# Mutations in a minibinder against long-chain-fatty-acid–CoA ligase

The target was a long-chain-fatty-acid–CoA ligase from Neoptera, or possibly one domain of it.

Target sequence: MDEYGYIYFKDRTGDTFRWKGENVSTAEVESVIINVIGLKDVAVYGVQVPDQEGRAGMAAIADPNNTLDIKSLANGLEKTLPSYARPIFIRVLEKMDITGTFKIKKIELQEDGFDPSKIKDKLYVRSGKEYVPLTSQLYQDILKGAIKI

Starting binder sequence: QHWNEYPFRLRLDKNGQLVSYRVGGVERTAVEAKDTREVRVRLFLSDDGTARVEVGGKSLEVPSPESSLDLSDPNEVTHYALAARRIARYLLSQ

Predicted structure:
Amino acid sequence: MDEYGYIYFKDRTGDTFRWKGENVSTAEVESVIINVIGLKDVAVYGVQVPDQEGRAGMAAIADPNNTLDIKSLANGLEKTLPSYARPIFIRVLEKMDITGTFKIKKIELQEDGFDPSKIKDKLYVRSGKEYVPLTSQLYQDILKGAIKI
Amino acid sequence: QHWNEYPFRLRLDKNGQLVSYRVGGVERTAVEAKDTREVRVRLFLSDDGTARVEVGGKSLEVPSPESSLDLSDPNEVTHYALAARRIARYLLSQ
């Protein structure tokens, strides 16, 4: 039996998370990303960052053909979203897991956070107006507060 | 009971990624690709909170709070096309 019983096609209200005192609509951010990068599966969610209030935005993008232009994504987000709504982290992977109701499964993505030791996919972090690779050193710098996000 | 039908024509590449879609006069192409195939997915939305999806003689039903798709909202249509792709790949794998 499919325990989820949820509507497959998401209603127009979607989920939210808080970042820097603002509510961020996951559906709104997903729509913007899709408009910038094309017809790819995208999941937007909040991840915990130690010693930060709320959750930092993160986007997982399925890009099995390796066609994602990360610079174009950064530019498109700058033009269309306020700074608090722009994903801090990007994860680029081969494919998304789906639930029994065919929604993109976000719980494992959320549990992985932005930790490059747990995640073998490409990871990026926002630096100014661009996304740069999220190295293990940069990850440690973020955890200890040496870099502001 | 009243069903609103939305016949999607999805074009998929060899990896099953959505290259383009067409539904009710709305269309979008993300990228040109070789070795693509067309998959026809029929979406039915009902006033009674049911969505039904048919492809290749197979179907499934799920609850749906929406009885219609707003074809004038390109973001909504694209989300439905991506969802239709996910369902179609599942049904065709059965």

Every structure and binding effect described here was predicted by computation rather than measured.

## Candidate 1: D70K and E76L

Engineered into the starting design, which served as the first reference, D70K and E76L greatly loosened predicted binding. Neither the binder's loop residue Asp70 nor its helix residue Glu76 had steadily touched the target, and the mutant could not be placed reliably. The contacts therefore did not explain the loss, and both mutations were dropped.

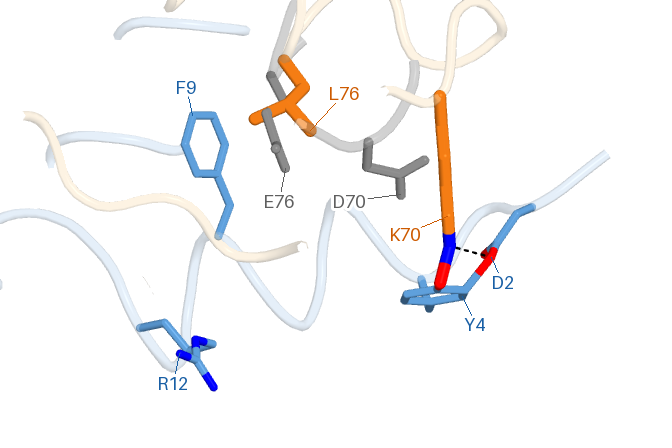
D70K and E76L with target Asp2, Tyr4, Phe9 and Arg12, showing old side chains in gray, new ones in orange and target residues in blue. These views use one predicted model apiece and draw its polar contacts as dashes; the text counts only contacts that most of the models share.

## Candidate 2: V31R

When V31R was evaluated, the binder was predicted to bind more weakly than the reference. Val31, in a binder loop, had no lasting target contact, and the arginine variant gave no dependable model of the complex, leaving the cause unclear. The reference kept its valine.

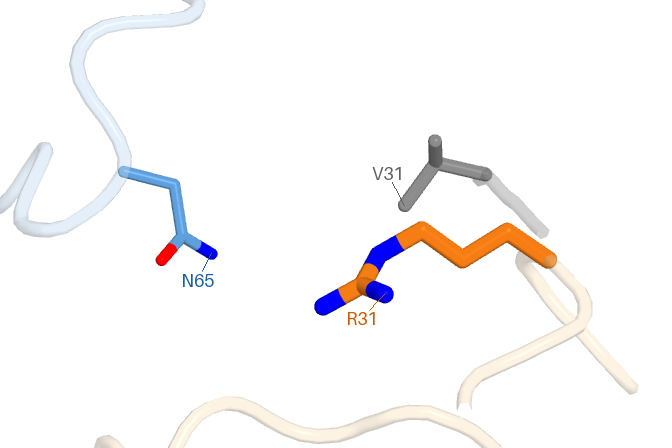
V31R with target Asn65.

## Candidate 3: R85K

In simulations of the complex, the R85K variant bound about as favorably as the reference. Arg85 on the binder helix formed a salt bridge with target Asp41, and lysine formed one too, suggesting that either positive side chain could serve. Arginine was retained.

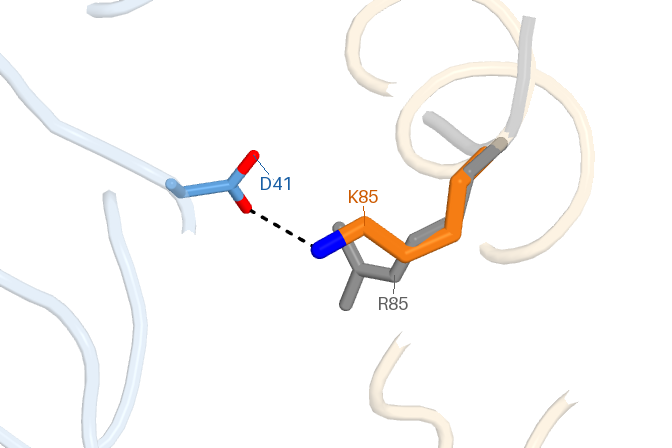
R85K with target Asp41.

## Candidate 4: I87M

Should I87M be made, the prediction ran, recognition of the target would deteriorate sharply. Ile87 on the binder helix lay against target Phe102, whereas the methionine variant had no well-defined binding position. A flexible chain may have been a poor substitute for branched isoleucine in this particular design, and it was not kept.

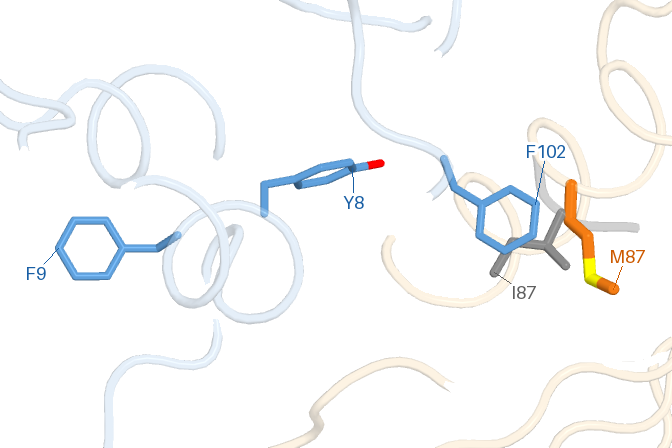
I87M with target Tyr8, Phe9 and Phe102.

## Candidate 5: A83L

Built into the reference, A83L tightened predicted binding. Ala83 on the binder helix had touched target Phe9, while leucine rested against target Phe102 instead. The larger side chain probably buried more nonpolar surface, outweighing the loss of a hydrogen bond between binder His79 and target Ser31. This candidate became the reference.

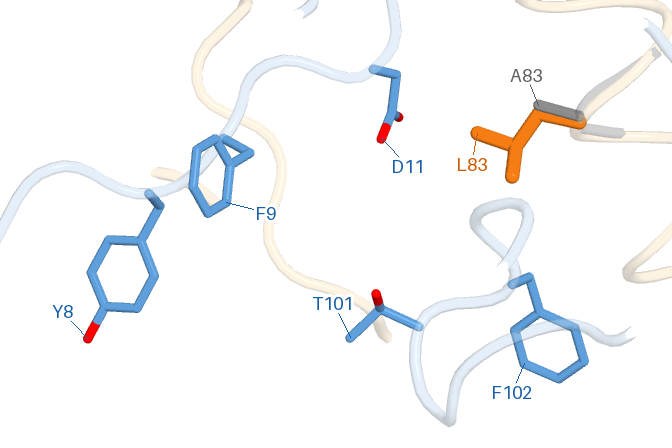
A83L with target Tyr8, Phe9, Asp11, Thr101 and Phe102.

## Candidate 6: R85Q and R86V

Evaluated together, R85Q and R86V gave a binder expected to bind far more weakly than the reference. Both helix arginines had formed salt bridges with target Asp41, and Arg86 also hydrogen-bonded to the backbone of target Phe102. No reliable complex emerged for the mutant. Removing both positive partners of the aspartate was a plausible cause, although this candidate could not separate the two effects. Both arginines stayed.

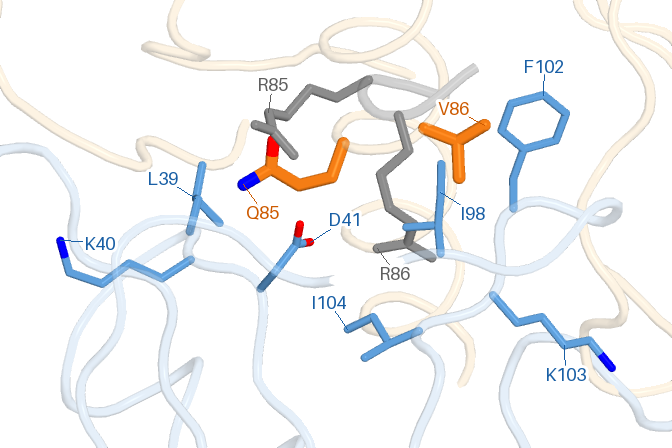
R85Q and R86V laid onto the earlier design's pose, with target residues including Asp41 and Phe102.

## Candidate 7: Y21F

In simulations, the Y21F variant bound far less favorably than the reference. Tyr21, on the binder's second strand, leaned on target Leu39, but the phenylalanine variant could not be positioned with confidence. Only a hydroxyl had been removed, and it had shown no hydrogen bond to the target, so the contacts left the loss unexplained. Tyrosine was kept.

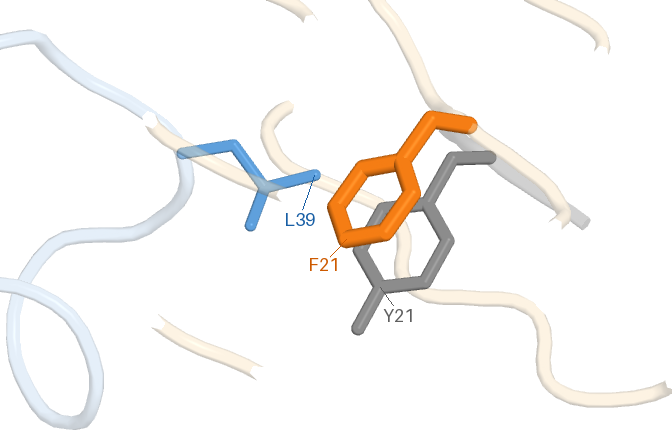
Y21F laid onto the earlier design's pose, with target Leu39.

## Candidate 8: V31R

Were V31R made in the reference that now carried Leu83, recognition was predicted to improve. Valine had made no steady contact from this binder loop, and arginine only grazed target Asn65, too little to explain the gain. The same mutation had been unfavorable before A83L, so its effect evidently depended on the rest of the binder. Arg31 was carried forward.

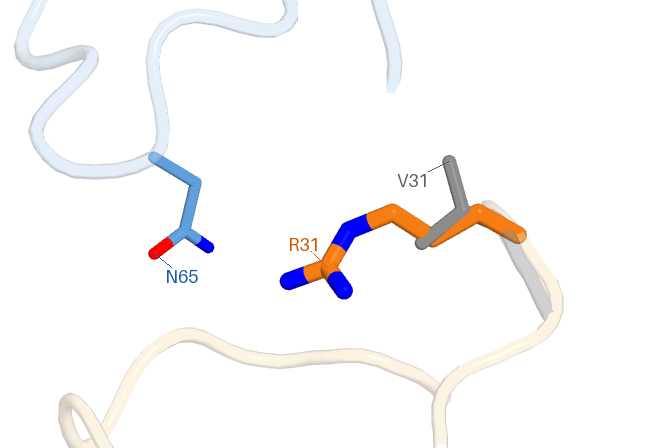
V31R with target Asn65.

## Candidate 9: A30S and H79R

Introduced together, A30S and H79R tightened modelled binding relative to the reference. In the binder loop, Ser30 sat against target Gly38 and Leu39, as alanine had. On the helix, His79 had touched target Arg12, whereas Arg79 hydrogen-bonded to target Ser31, regaining a partner lost with A83L. Arginine's reach may have helped, but neither mutation was tested alone. Both entered the reference.

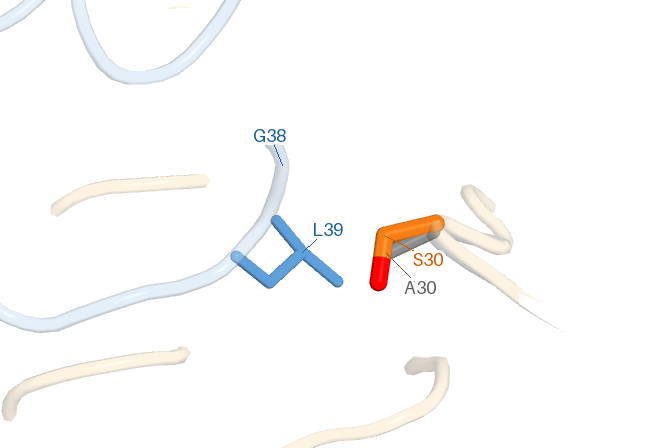
A30S with target Gly38 and Leu39.

## Candidate 10: N15L

On evaluation, the N15L binder was predicted to bind more strongly than the reference. Asn15 in a binder loop had hydrogen-bonded to target Asn65. Leucine instead nestled against target Pro64 and Asn65, while binder Arg31 gained a hydrogen bond to Asn65. The binder thus appeared to add nonpolar packing while replacing the polar contact it gave up. Leu15 was adopted.

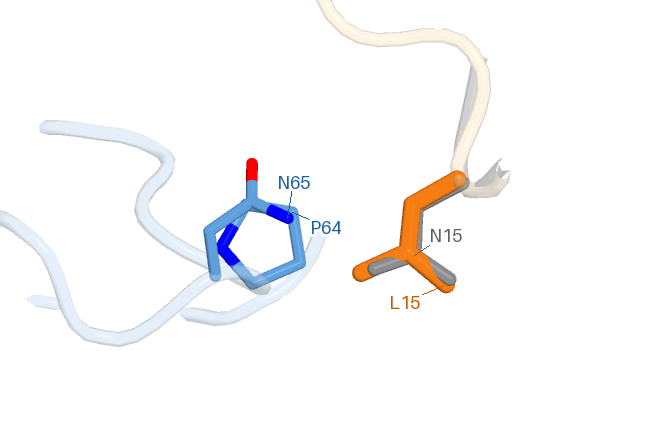
N15L with target Pro64 and Asn65.

## Candidate 11: Y80E

Simulated with the target, the Y80E variant bound far less favorably than the reference. Tyr80 on the binder helix had touched target Phe9 in the starting design but no longer had a steady partner, and the mutant's placement was uncertain. The contacts offered no explanation, although exchanging an aromatic ring for a negative charge might have disturbed the binder's own packing. The mutation was discarded.

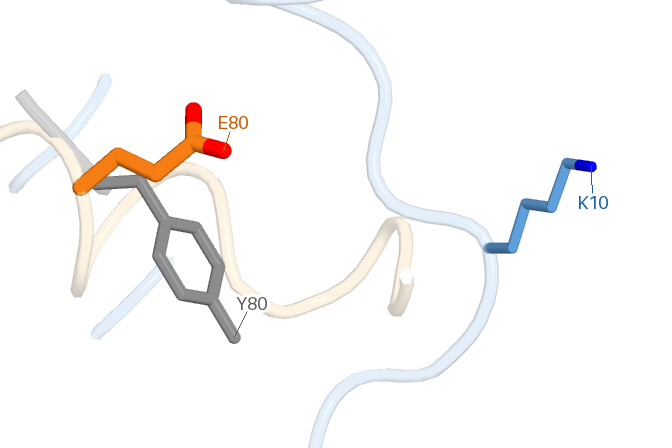
Y80E with target Lys10.

## Candidate 12: R28L and Y90M

If R28L and Y90M were made, recognition was expected to deteriorate. Arg28, on the binder's third strand, hydrogen-bonded to target Asn35 and the backbone of target Ile34, and also touched target Leu39. Leucine kept only the Leu39 contact. On the binder helix, Met90 met target Phe102 as tyrosine had, and Arg86 gained packing against target Asp41. The lost hydrogen bonds offered a likely explanation, but a cost from Y90M could not be excluded. Neither mutation was kept.

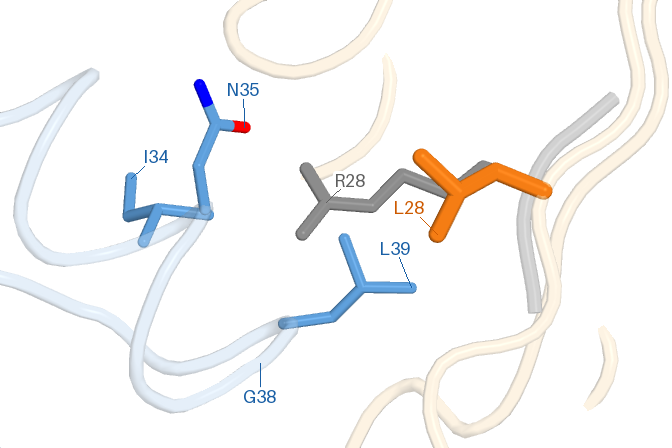
R28L with target Ile34, Asn35, Gly38 and Leu39.

## Candidate 13: L15R and E66D

Engineered into the reference, the loop mutations L15R and E66D roughly preserved predicted binding. Binder Arg15 still touched target Pro64 and added a salt bridge to target Glu94, but target Asn65 lost both its contact with this position and its hydrogen bond from binder Arg31. Binder Asp66 lacked the faint contacts that glutamate had made with target Phe9 and Asp11. Gains and losses may have cancelled, and the reference stood.

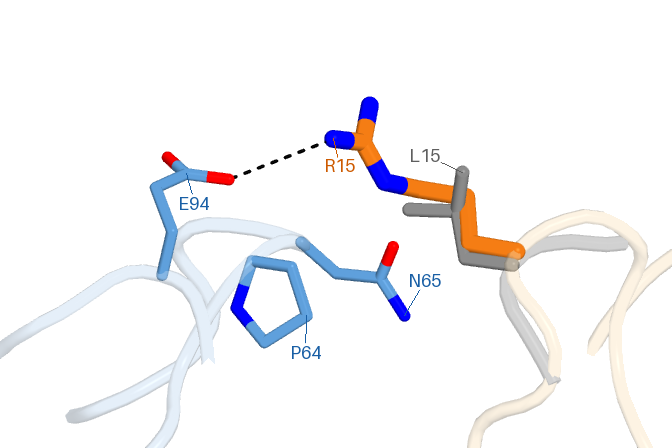
L15R with target Pro64, Asn65 and Glu94.

## Candidate 14: I87M

Evaluated in the current reference, I87M gave a binder predicted to bind about as strongly. Methionine maintained the helix's contact with target Phe102, and binder Val62 gained one with target Thr101. The large penalty seen in the starting design did not recur, perhaps because the intervening mutations had made the interface more tolerant. With no clear gain, Ile87 remained.

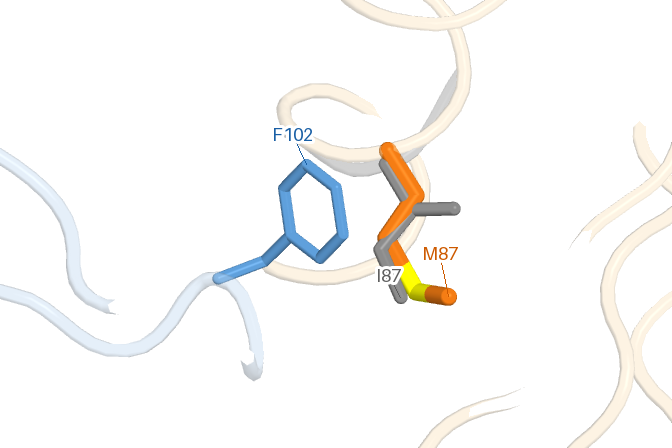
I87M with target Phe102.

## Candidate 15: D13L

In the simulated complex, the D13L variant bound far less favorably than the reference. Asp13 in a binder loop had hydrogen-bonded to target Asn65, which leucine could only rest against. Binder Leu15 and Arg31 also lost their contacts with Asn65, suggesting that the aspartate helped organize the whole patch. Unlike at position 15, trading a hydrogen bond for packing did not pay, and Asp13 was kept.

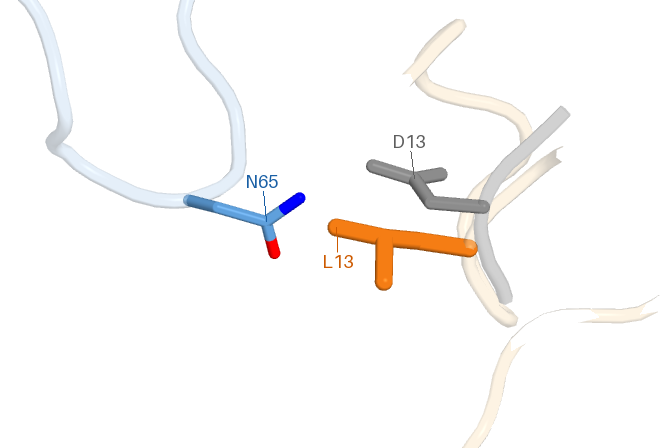
D13L with target Asn65.

## Candidate 16: E66Q

Should E66Q be made, recognition was predicted to continue essentially unaltered. Glu66 in a binder loop had only brushed target Phe9 and Asp11. Glutamine made no lasting contact, while binder Gln17 picked up one with target Asn65. The charge at this peripheral position seemed to matter little, and the reference was unchanged.

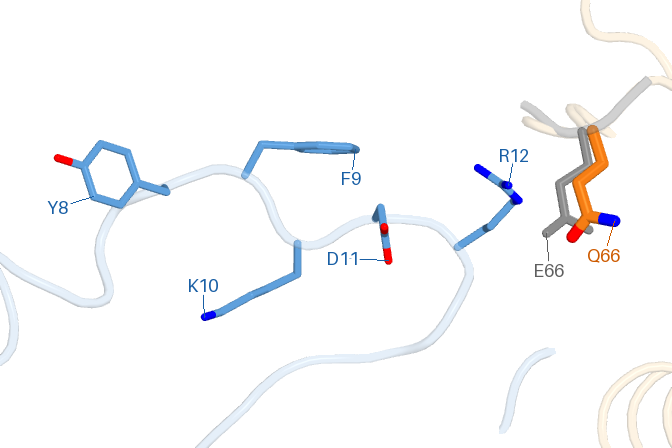
E66Q with target Tyr8, Phe9, Lys10, Asp11 and Arg12.

## Candidate 17: R86V

Placed in the reference on its own, R86V greatly loosened predicted binding. Arg86 on the binder helix had supplied a salt bridge to target Asp41 and a hydrogen bond to the backbone of target Phe102. Valine replaced these with nonpolar contacts to target Tyr8, Ile98 and Phe102, while binder Leu83 shifted from target Phe102 to Tyr8. The new packing apparently could not replace the polar anchor, even with binder Arg85 still present. The mutation was rejected.

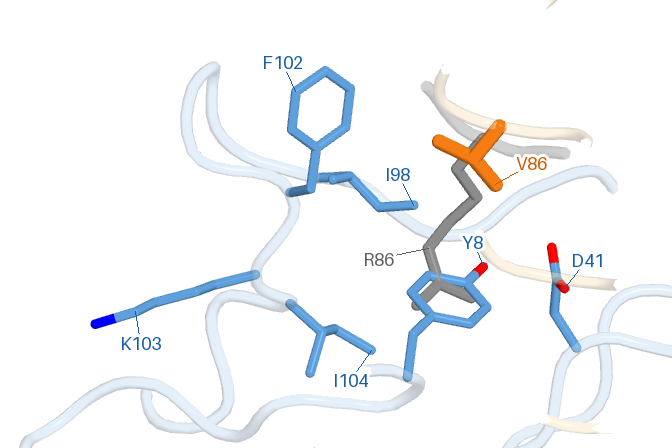
R86V with target residues including Tyr8, Asp41, Ile98 and Phe102.

## The design carrying N15L, A30S, V31R, H79R and A83L

Candidate 10 was the best design overall. It was predicted to bind far better than the starting design, and its interface was modelled with confidence.

Final binder sequence: QHWNEYPFRLRLDKLGQLVSYRVGGVERTSREAKDTREVRVRLFLSDDGTARVEVGGKSLEVPSPESSLDLSDPNEVTRYALLARRIARYLLSQ

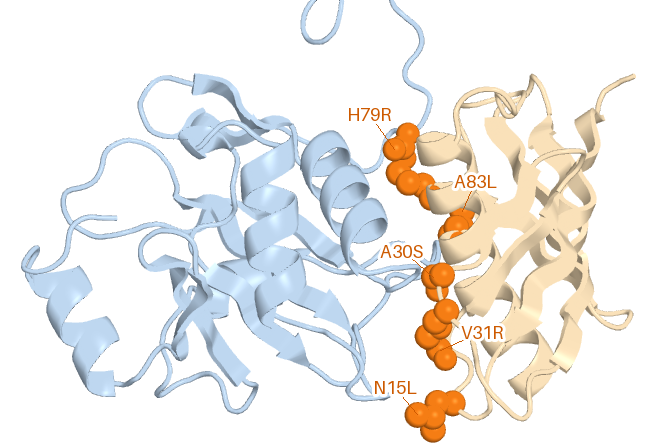
The final complex, with the target in pale blue, the binder in pale orange and the side chains that differ from the start as orange spheres.

## What this target wanted from a binder

The predictions favored a binder helix that offered positive charge to target Asp41 and hydrophobic side chains to target Phe102. Binder position 85 accepted arginine or lysine, while position 86 strongly favored arginine over valine. Binder Leu83, Ile87 and Tyr90 gathered around the target's Phe102, joined by Leu60 and Val62 from a binder strand.

Around target Leu39, the favored design placed Leu18, Tyr21, Arg28, Ser30 and Leu82. Its Arg28, Asn75 and Arg79 supplied hydrogen bonds to the target's helical Ser31–Asn35 stretch, although binder Ser30 and Arg79 were supported only as a pair. At the target's Pro64–Asn65 loop, the predictions favored nonpolar Leu15 on the binder, alongside hydrogen bonds from its Asp13 and Arg31.

The predictions argued against replacing binder Asp13 or Arg86 with the nonpolar residues tried, and less certainly against doing so at Arg28. They also disfavored Y21F, Y80E and the D70K and E76L pair, so a group without a steady target contact was not necessarily free to change. The predicted effects of V31R and I87M shifted with the surrounding sequence, which made such mutations worth retesting as a design changed.